Researcher: How can a small protein hold on to a site that combines an exposed strand, which needs backbone hydrogen bonds, with helices bearing both greasy and charged side chains? The target is an enoyl-(acyl carrier protein) reductase from Saccharopolyspora, possibly one domain of it, and the binder has 90 residues.

Target: MNLTSVLTACSAARDRLAATGGSVVTVSSMFAFTGSADRPAYSASKGGVSQLTRSLAAEYAPLGVRVNCVAPGFVVTPLARGVLDDPVASAAVLERIPMGRLGEPDEVASVIEFLCSPAARYVTGAVVPVDGGYLAA

Starting binder: SPSRLHQALDFLVEMAAEFDIDRMPIVVEVIDDDPDEGPTYDILVRATATVNGEERELLISFILDEGMSDDELEELLAEIRAEFEAEFGN

Modelled complex:
């Protein structure tokens, strides 16, 4: 289901990007779904984004267009900080994160900016977790 | 200090987290690069979320200039927030 939305966005931009160049970065937040309940980061519909990223990267590479994905882990916003005042729920989440803390939006933004920059000119088809090691644990 | 691109991306990540966005492709295209003012970007964002069991979608595009003032950026980000609130929000 949600695989279509990534493809549609890339297709809508394809002719413009081919004419001028550019990059596509998809943000797939696995933790927008959970306050206290753990849900898999890559459900069947969402896990397909990484496969689609690789397929689009291969398709668009001859056009000079790079396609990458960023997969944020648990990320705080100012609004969400109060939710983590429960020490039991907070400890359970942090035990799953090897770096022992939540990420900040700016830490995700830095990776997106890198992937959009000339420093990443040989990077395409990548799925980059920005999750403090959550998926590696 | 952070570039305007970084600030816009930081804000978009905050929106994605706040509104429980499932997927948000971001297309960044450099459309001009002034030696004194820096790049100008054309940015396309497609955000998708499930609201009450139904898939909703916001498609926006905007021009982002590294040379823009703080006030211009604030106005742009406020407009983007209003779009997210209208489509996904409370």
């Amino acid at each position: 289901m949600n695989l279509t939305s990534v493809l549609t966005a890339c297709s809508a931009a394809r002719d413009r990007l081919a004419a001028t160049g550019g990059s596509v970065v998809t943000v797939s937040s696995m933790f927008a779904f959970t306050g206290s309940a753990d849900r898999p980061a890559y459900s069947a519909s969402k896990g397909g984004v990484s496969q689609l990223t690789r397929s689009l990267a291969a398709e668009y590479a001859p056009l000079g267009v790079r396609v990458n994905c960023v997969a944020p882990g648990f990320v705080v916003t100012p609004l969400a900080r109060g939710v983590l005042d429960d020490p039991v729920a907070s400890a359970a989440v942090l035990e799953r994160i090897p770096m022992g803390r939540l990420g900040e939006p700016d830490e995700v933004a830095s990776v997106i900016e890198f992937l959009c920059s000339p420093a990443a000119r040989y990077v395409t088809g990548a799925v980059v977790p920005v999750d403090g090691g959550y998926l590696a644990a | 200090s952070p570039s305007r691109l970084h600030q816009a991306l930081d804000f978009l990540v905050e929106m994605a987290a706040e509104f429980d966005i499932d997927r948000m492709p971001i297309v960044v295209e450099v459309i001009d690069d002034d030696p004194d003012e820096g790049p100008t970007y054309d940015i396309l964002v497609r955000a998708t979320a499930t609201v009450n069991g139904e898939e909703r979608e916001l498609l926006i595009s905007f021009i982002l200039d590294e040379g823009m003032s703080d006030d211009e950026l604030e106005e742009l980000l406020a407009e983007i927030r209003a779009e997210f609130e209208a489509e996904f929000g409370n």

Modeller: All structures and binding changes here are computed predictions, not observations. The binder lays its first strand along the target's strand and its first helix against target residues P105 to E113. Each step is compared with the parent sequence, the best design so far. Swaps are always in the binder.

Researcher: Consider V13L. Does it raise, lower or preserve predicted binding?

Modeller: It lowers it. V13, in the first helix, rests against target P105 and V108. Leucine yields no reliable placement, perhaps because it is too long for that space. Valine stays.

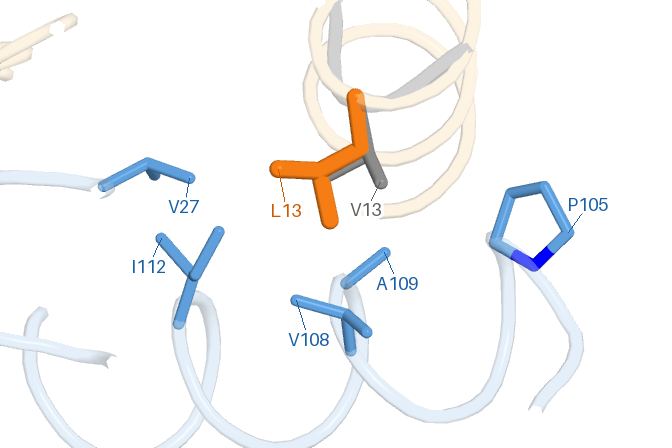
V13L overlaid on the parent's pose near target P105 and V108, with the old side chain gray, the new one orange and target residues blue. Here and below, any dashes link polar atoms that lie close in one sampled model; a bond that most other predictions lack is treated as absent in the text.

Researcher: Is E29Q deleterious in the model?

Modeller: No, it is predicted to be highly advantageous, and it joins the parent sequence. On the first strand, E29 forms a salt bridge with target R16, hydrogen-bonds to target T20 and touches L17. Glutamine keeps the L17 contact and hydrogen-bonds to both the side chain and backbone of R16. Its amide can donate to a backbone carbonyl, as a carboxylate cannot, which may outweigh the lost charge pair. Elsewhere, binder D10 loses contact with target P105, and binder R23 with target V6.

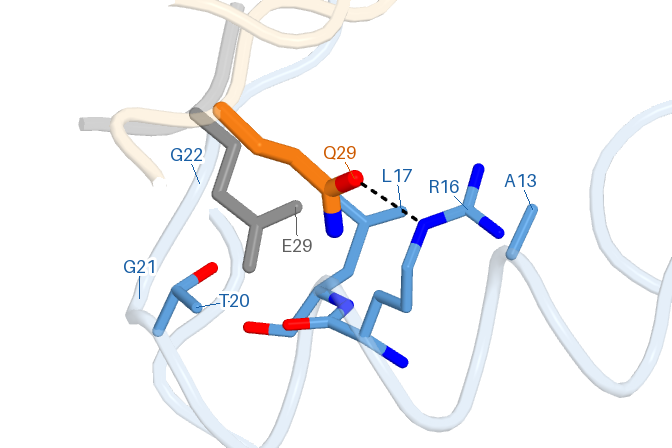
E29Q beside target R16, L17 and T20.

Researcher: Is predicted binding better after D42Q, or not?

Modeller: No, it is far worse, so aspartate stays. D42, on the second strand, makes the remaining salt bridge to target R16. With glutamine the complex becomes uncertain, suggesting that this arginine still needs an acidic partner.

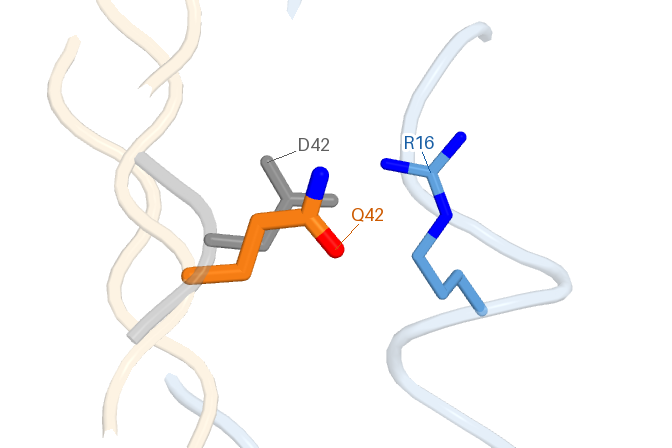
D42Q beside target R16.

Researcher: Indicate whether L9F with A17S raises, lowers or preserves modelled binding.

Modeller: The pair lowers it sharply and is dropped. Both lie in the first helix. Phenylalanine keeps leucine's contacts with target A109, I112 and E113 and adds C116. Serine, like alanine, only grazes the target around M30. These contacts don't explain the loss, and neither swap can be blamed alone.

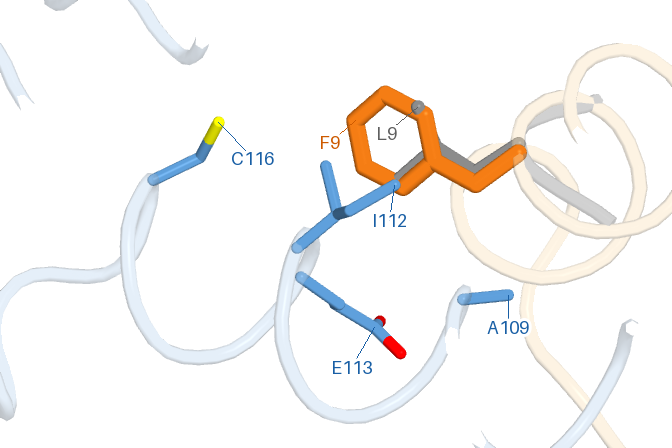
L9F beside target A109, I112, E113 and C116.

Researcher: Consider V13M. What happens to predicted binding?

Modeller: It falls steeply. In this parent sequence, V13 nestles among target M30, P105, V108 and A109. Methionine is flexible but long, and gives no dependable pose, again suggesting limited room. Valine stays.

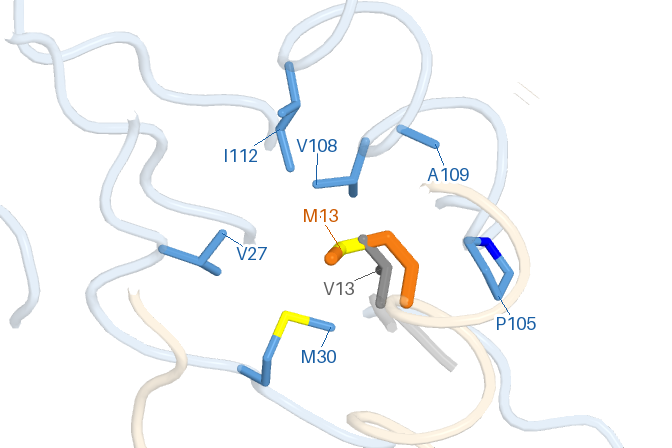
V13M among target M30, P105, V108 and A109.

Researcher: Is V13P with V27I predicted to be deleterious?

Modeller: Yes, severely, and neither is kept. The model cannot place this binder with confidence. Proline may distort the helix at position 13, while isoleucine enlarges a first-strand residue that touches target L17 and V24. Their effects can't be separated.

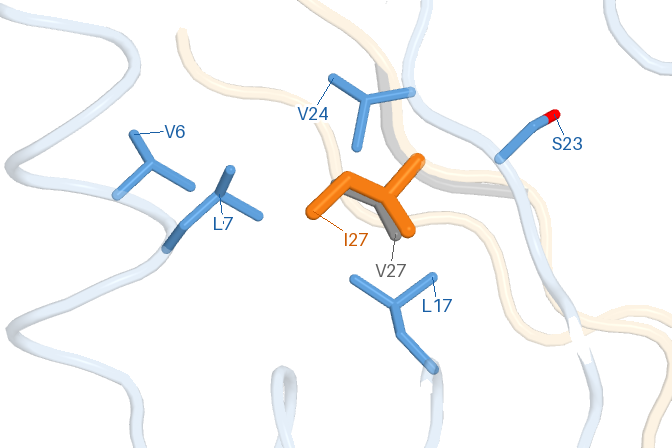
V27I overlaid on the parent's pose near target L17 and V24.

Researcher: With Q29 now present, is modelled binding better after V13L?

Modeller: No, it is much worse. Leucine again leaves the pose unresolved, so the hollow around target P105 and V108 seems to prefer compact valine in either background.

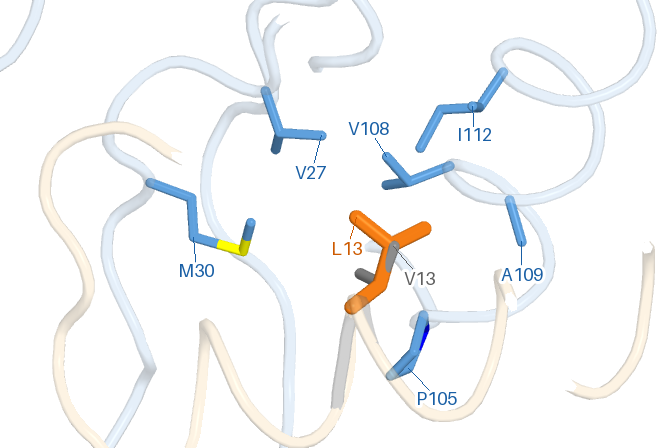
V13L overlaid on the parent's pose near target M30, P105, V108 and A109.

Researcher: Indicate how L44Y affects predicted binding.

Modeller: It lowers it greatly, so leucine stays. L44, on the second strand, only brushes target A13, and tyrosine gives no credible complex. So light a contact explains little, though the ring might crowd the interface or the binder's own fold.

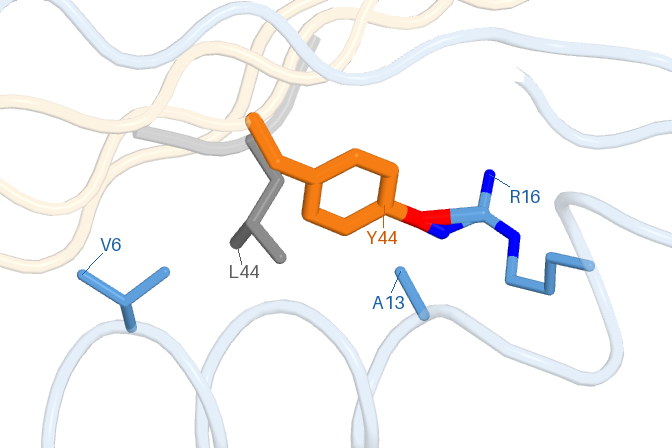
L44Y near target V6, A13 and R16.

Researcher: Consider L5Y. Does it raise, lower or preserve computed binding?

Modeller: It lowers it heavily and is set aside. L5, early in the first helix, leans on target E113. With tyrosine the placement is unreliable, possibly because the bulkier ring keeps the helix from seating.

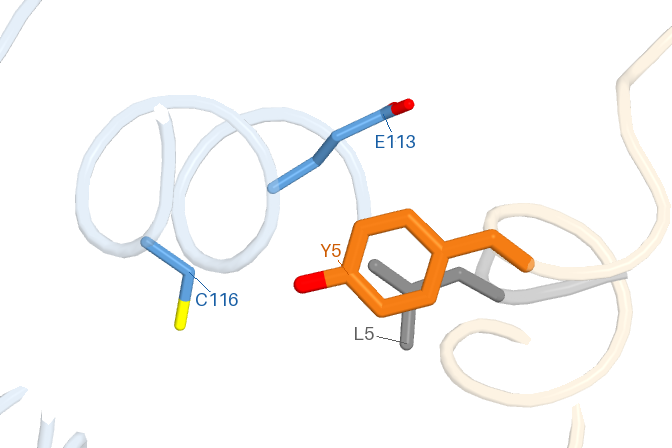
L5Y near target E113 and C116.

Researcher: Is D22H deleterious to predicted binding?

Modeller: Yes, strongly, and it is not kept. D22, on the first strand, makes a backbone hydrogen bond with target S29. Histidine could in principle do the same, yet no trustworthy pose emerges. The lost charge or added ring may matter, but the contacts don't say.

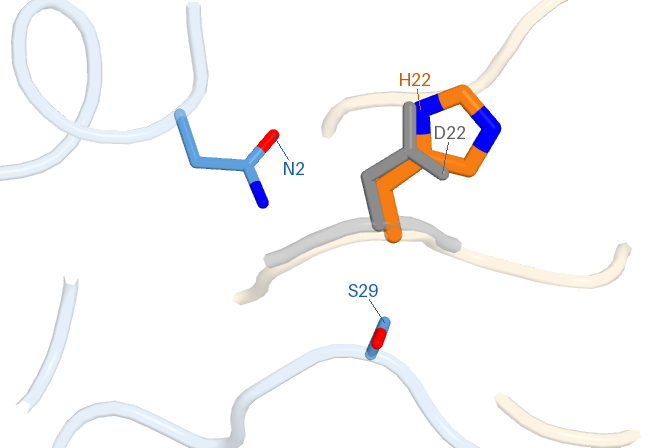
D22H near target N2 and S29.

Researcher: Is modelled binding better after L9I with D10P, or not?

Modeller: No, it is far worse, and both are discarded. In the first helix, L9 lies against target A109, I112 and E113, while D10 hydrogen-bonds to the backbone of target D106. The variant has no clear docking position. Proline and branched isoleucine both suit helices less well, so either could be responsible.

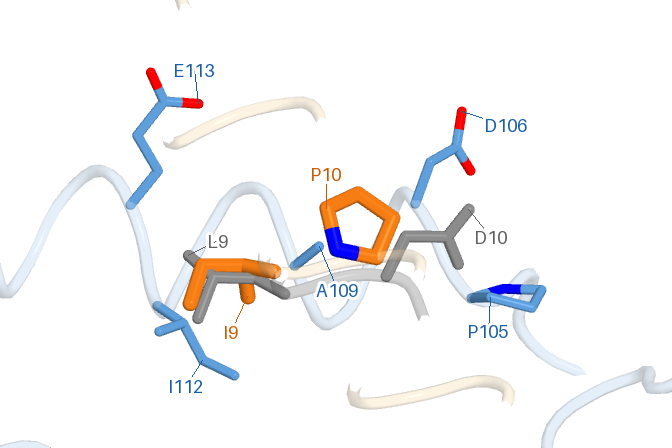
L9I and D10P facing target D106, A109, I112 and E113.

Researcher: Indicate whether H6S raises, lowers or preserves predicted binding.

Modeller: It lowers it drastically, so histidine stays. From the first helix, H6 covers target A109 and S110 and hydrogen-bonds to target E113. Serine is probably too short to do both, and the pose becomes doubtful.

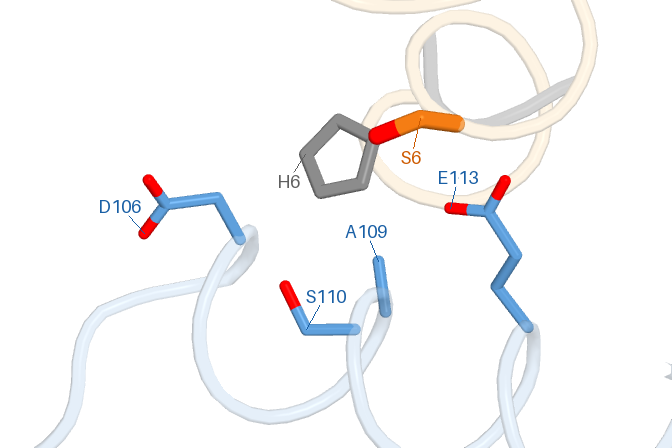
H6S facing target A109, S110 and E113.

Researcher: Consider P25H. Which way does predicted binding move?

Modeller: It rises, and H25 enters the parent sequence. In the first strand, proline touches target L3 and T26. Histidine touches target V6 and T26 and hydrogen-bonds to the latter, while binder R23 loses target N2. Removing proline also restores a backbone NH, which may steady the strand.

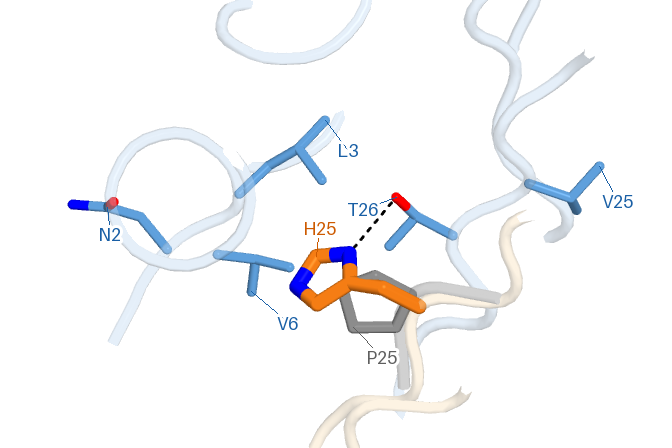
P25H near target L3, V6 and T26.

Researcher: Is E14D deleterious in the model?

Modeller: No, it is predicted to be about neutral, so E14 remains. Both acids reach target P105 from the first helix, and that contact apparently tolerates a shorter side chain.

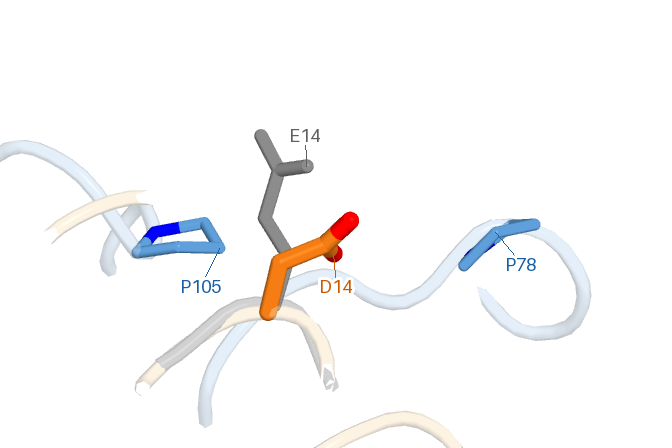
E14D near target P78 and P105.

Researcher: Is predicted binding better after A16P?

Modeller: No, it is much worse, and alanine stays. A16 only skims target M30, yet proline leaves the complex ill-defined. The likely cause is disruption of the first helix.

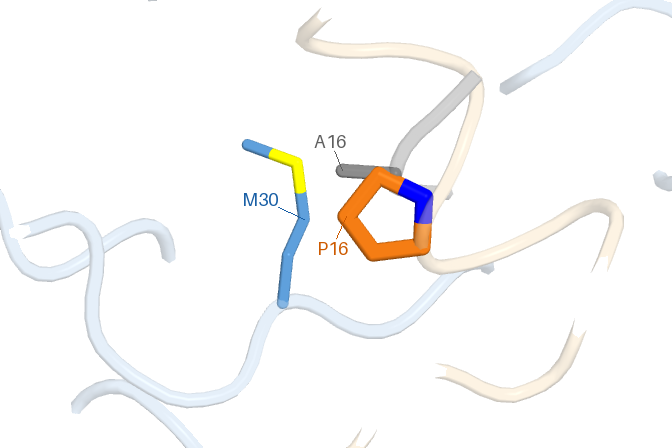
A16P near target M30.

Researcher: Indicate what I26K does to modelled binding.

Modeller: It lowers it sharply and is rejected. I26, in the first strand, pairs its backbone with target V25 and sets its side chain against target I112. Lysine gives no convincing pose, plausibly because it brings a charge into a greasy seam.

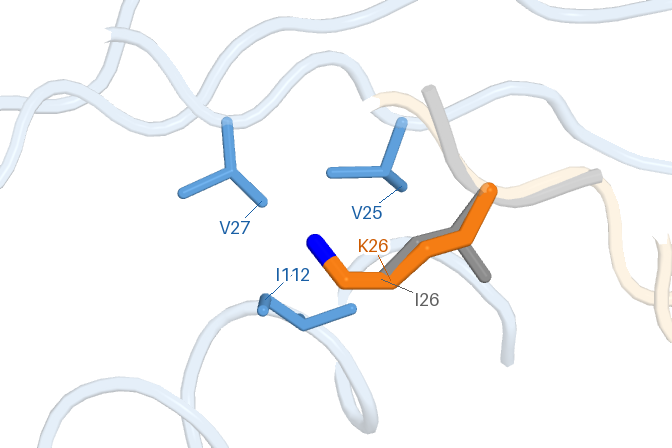
I26K overlaid on the parent's pose near target V25, V27 and I112.

Researcher: Consider D22E with H25V. Do they raise, lower or preserve predicted binding?

Modeller: They raise it, and both carry forward. E22 keeps the charge and the backbone bond to target S29. V25 still touches target V6 and T26 without histidine's hydrogen bond, so that bond appears dispensable. Valine's liking for strands may help, but neither swap can take the credit alone.

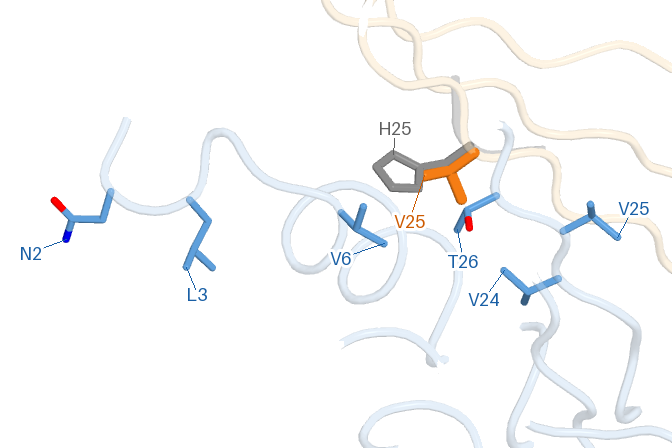
H25V near target V6 and T26.

Researcher: Is R46T predicted to be deleterious?

Modeller: No, it is roughly neutral, and R46 stays. On the second strand, either residue hydrogen-bonds to the backbone of target S5 and touches target A9. Threonine loses the packing against S5, while binder L44 gains contact with target A9, perhaps compensating.

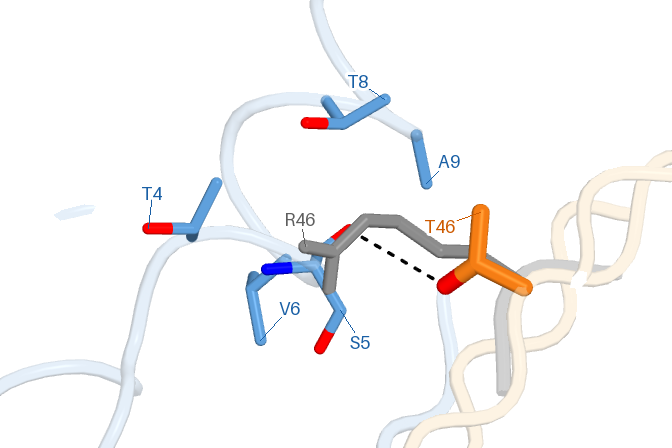
R46T near target S5 and A9.

Researcher: Which design comes out best overall?

Modeller: The one carrying D22E, P25V and E29Q. It is predicted to bind far better than the start, with a confidently modelled interface.

Final binder: SPSRLHQALDFLVEMAAEFDIERMVIVVQVIDDDPDEGPTYDILVRATATVNGEERELLISFILDEGMSDDELEELLAEIRAEFEAEFGN

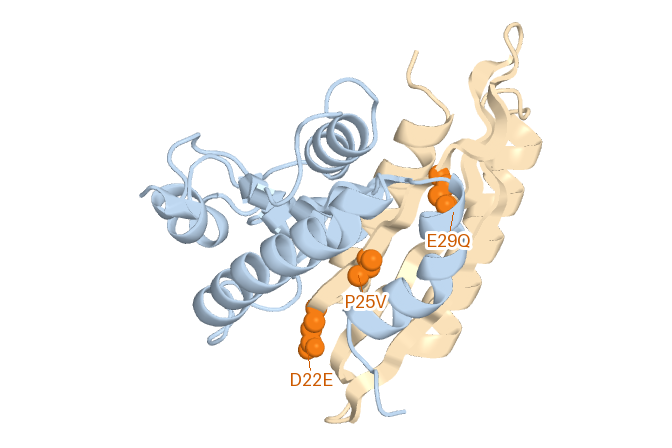
The final complex, with the target pale blue, the binder pale orange and side chains that differ from the start as orange spheres.

Researcher: So what does this target want from a binder?

Modeller: The predictions favor a strand whose positions 22, 24, 26 and 28 pair with the backbone of target S29, V27, V25 and S23. Along it they favor an acid at 22, valine or histidine over proline at 25, and hydrophobic isoleucine at 26. Around target R16, they favor a neutral amide at 29 and an acid at 42.

On the helix, they favor histidine at 6 for target E113 and compact valine at 13 between target M30, P105 and V108. L9 and D10 also carry contacts, though they change only in paired swaps. Positions 14 and 46 show some latitude. The predictions argue against prolines in this helix, longer side chains at 13, tyrosine at 5 or 44, and a positive charge facing target I112.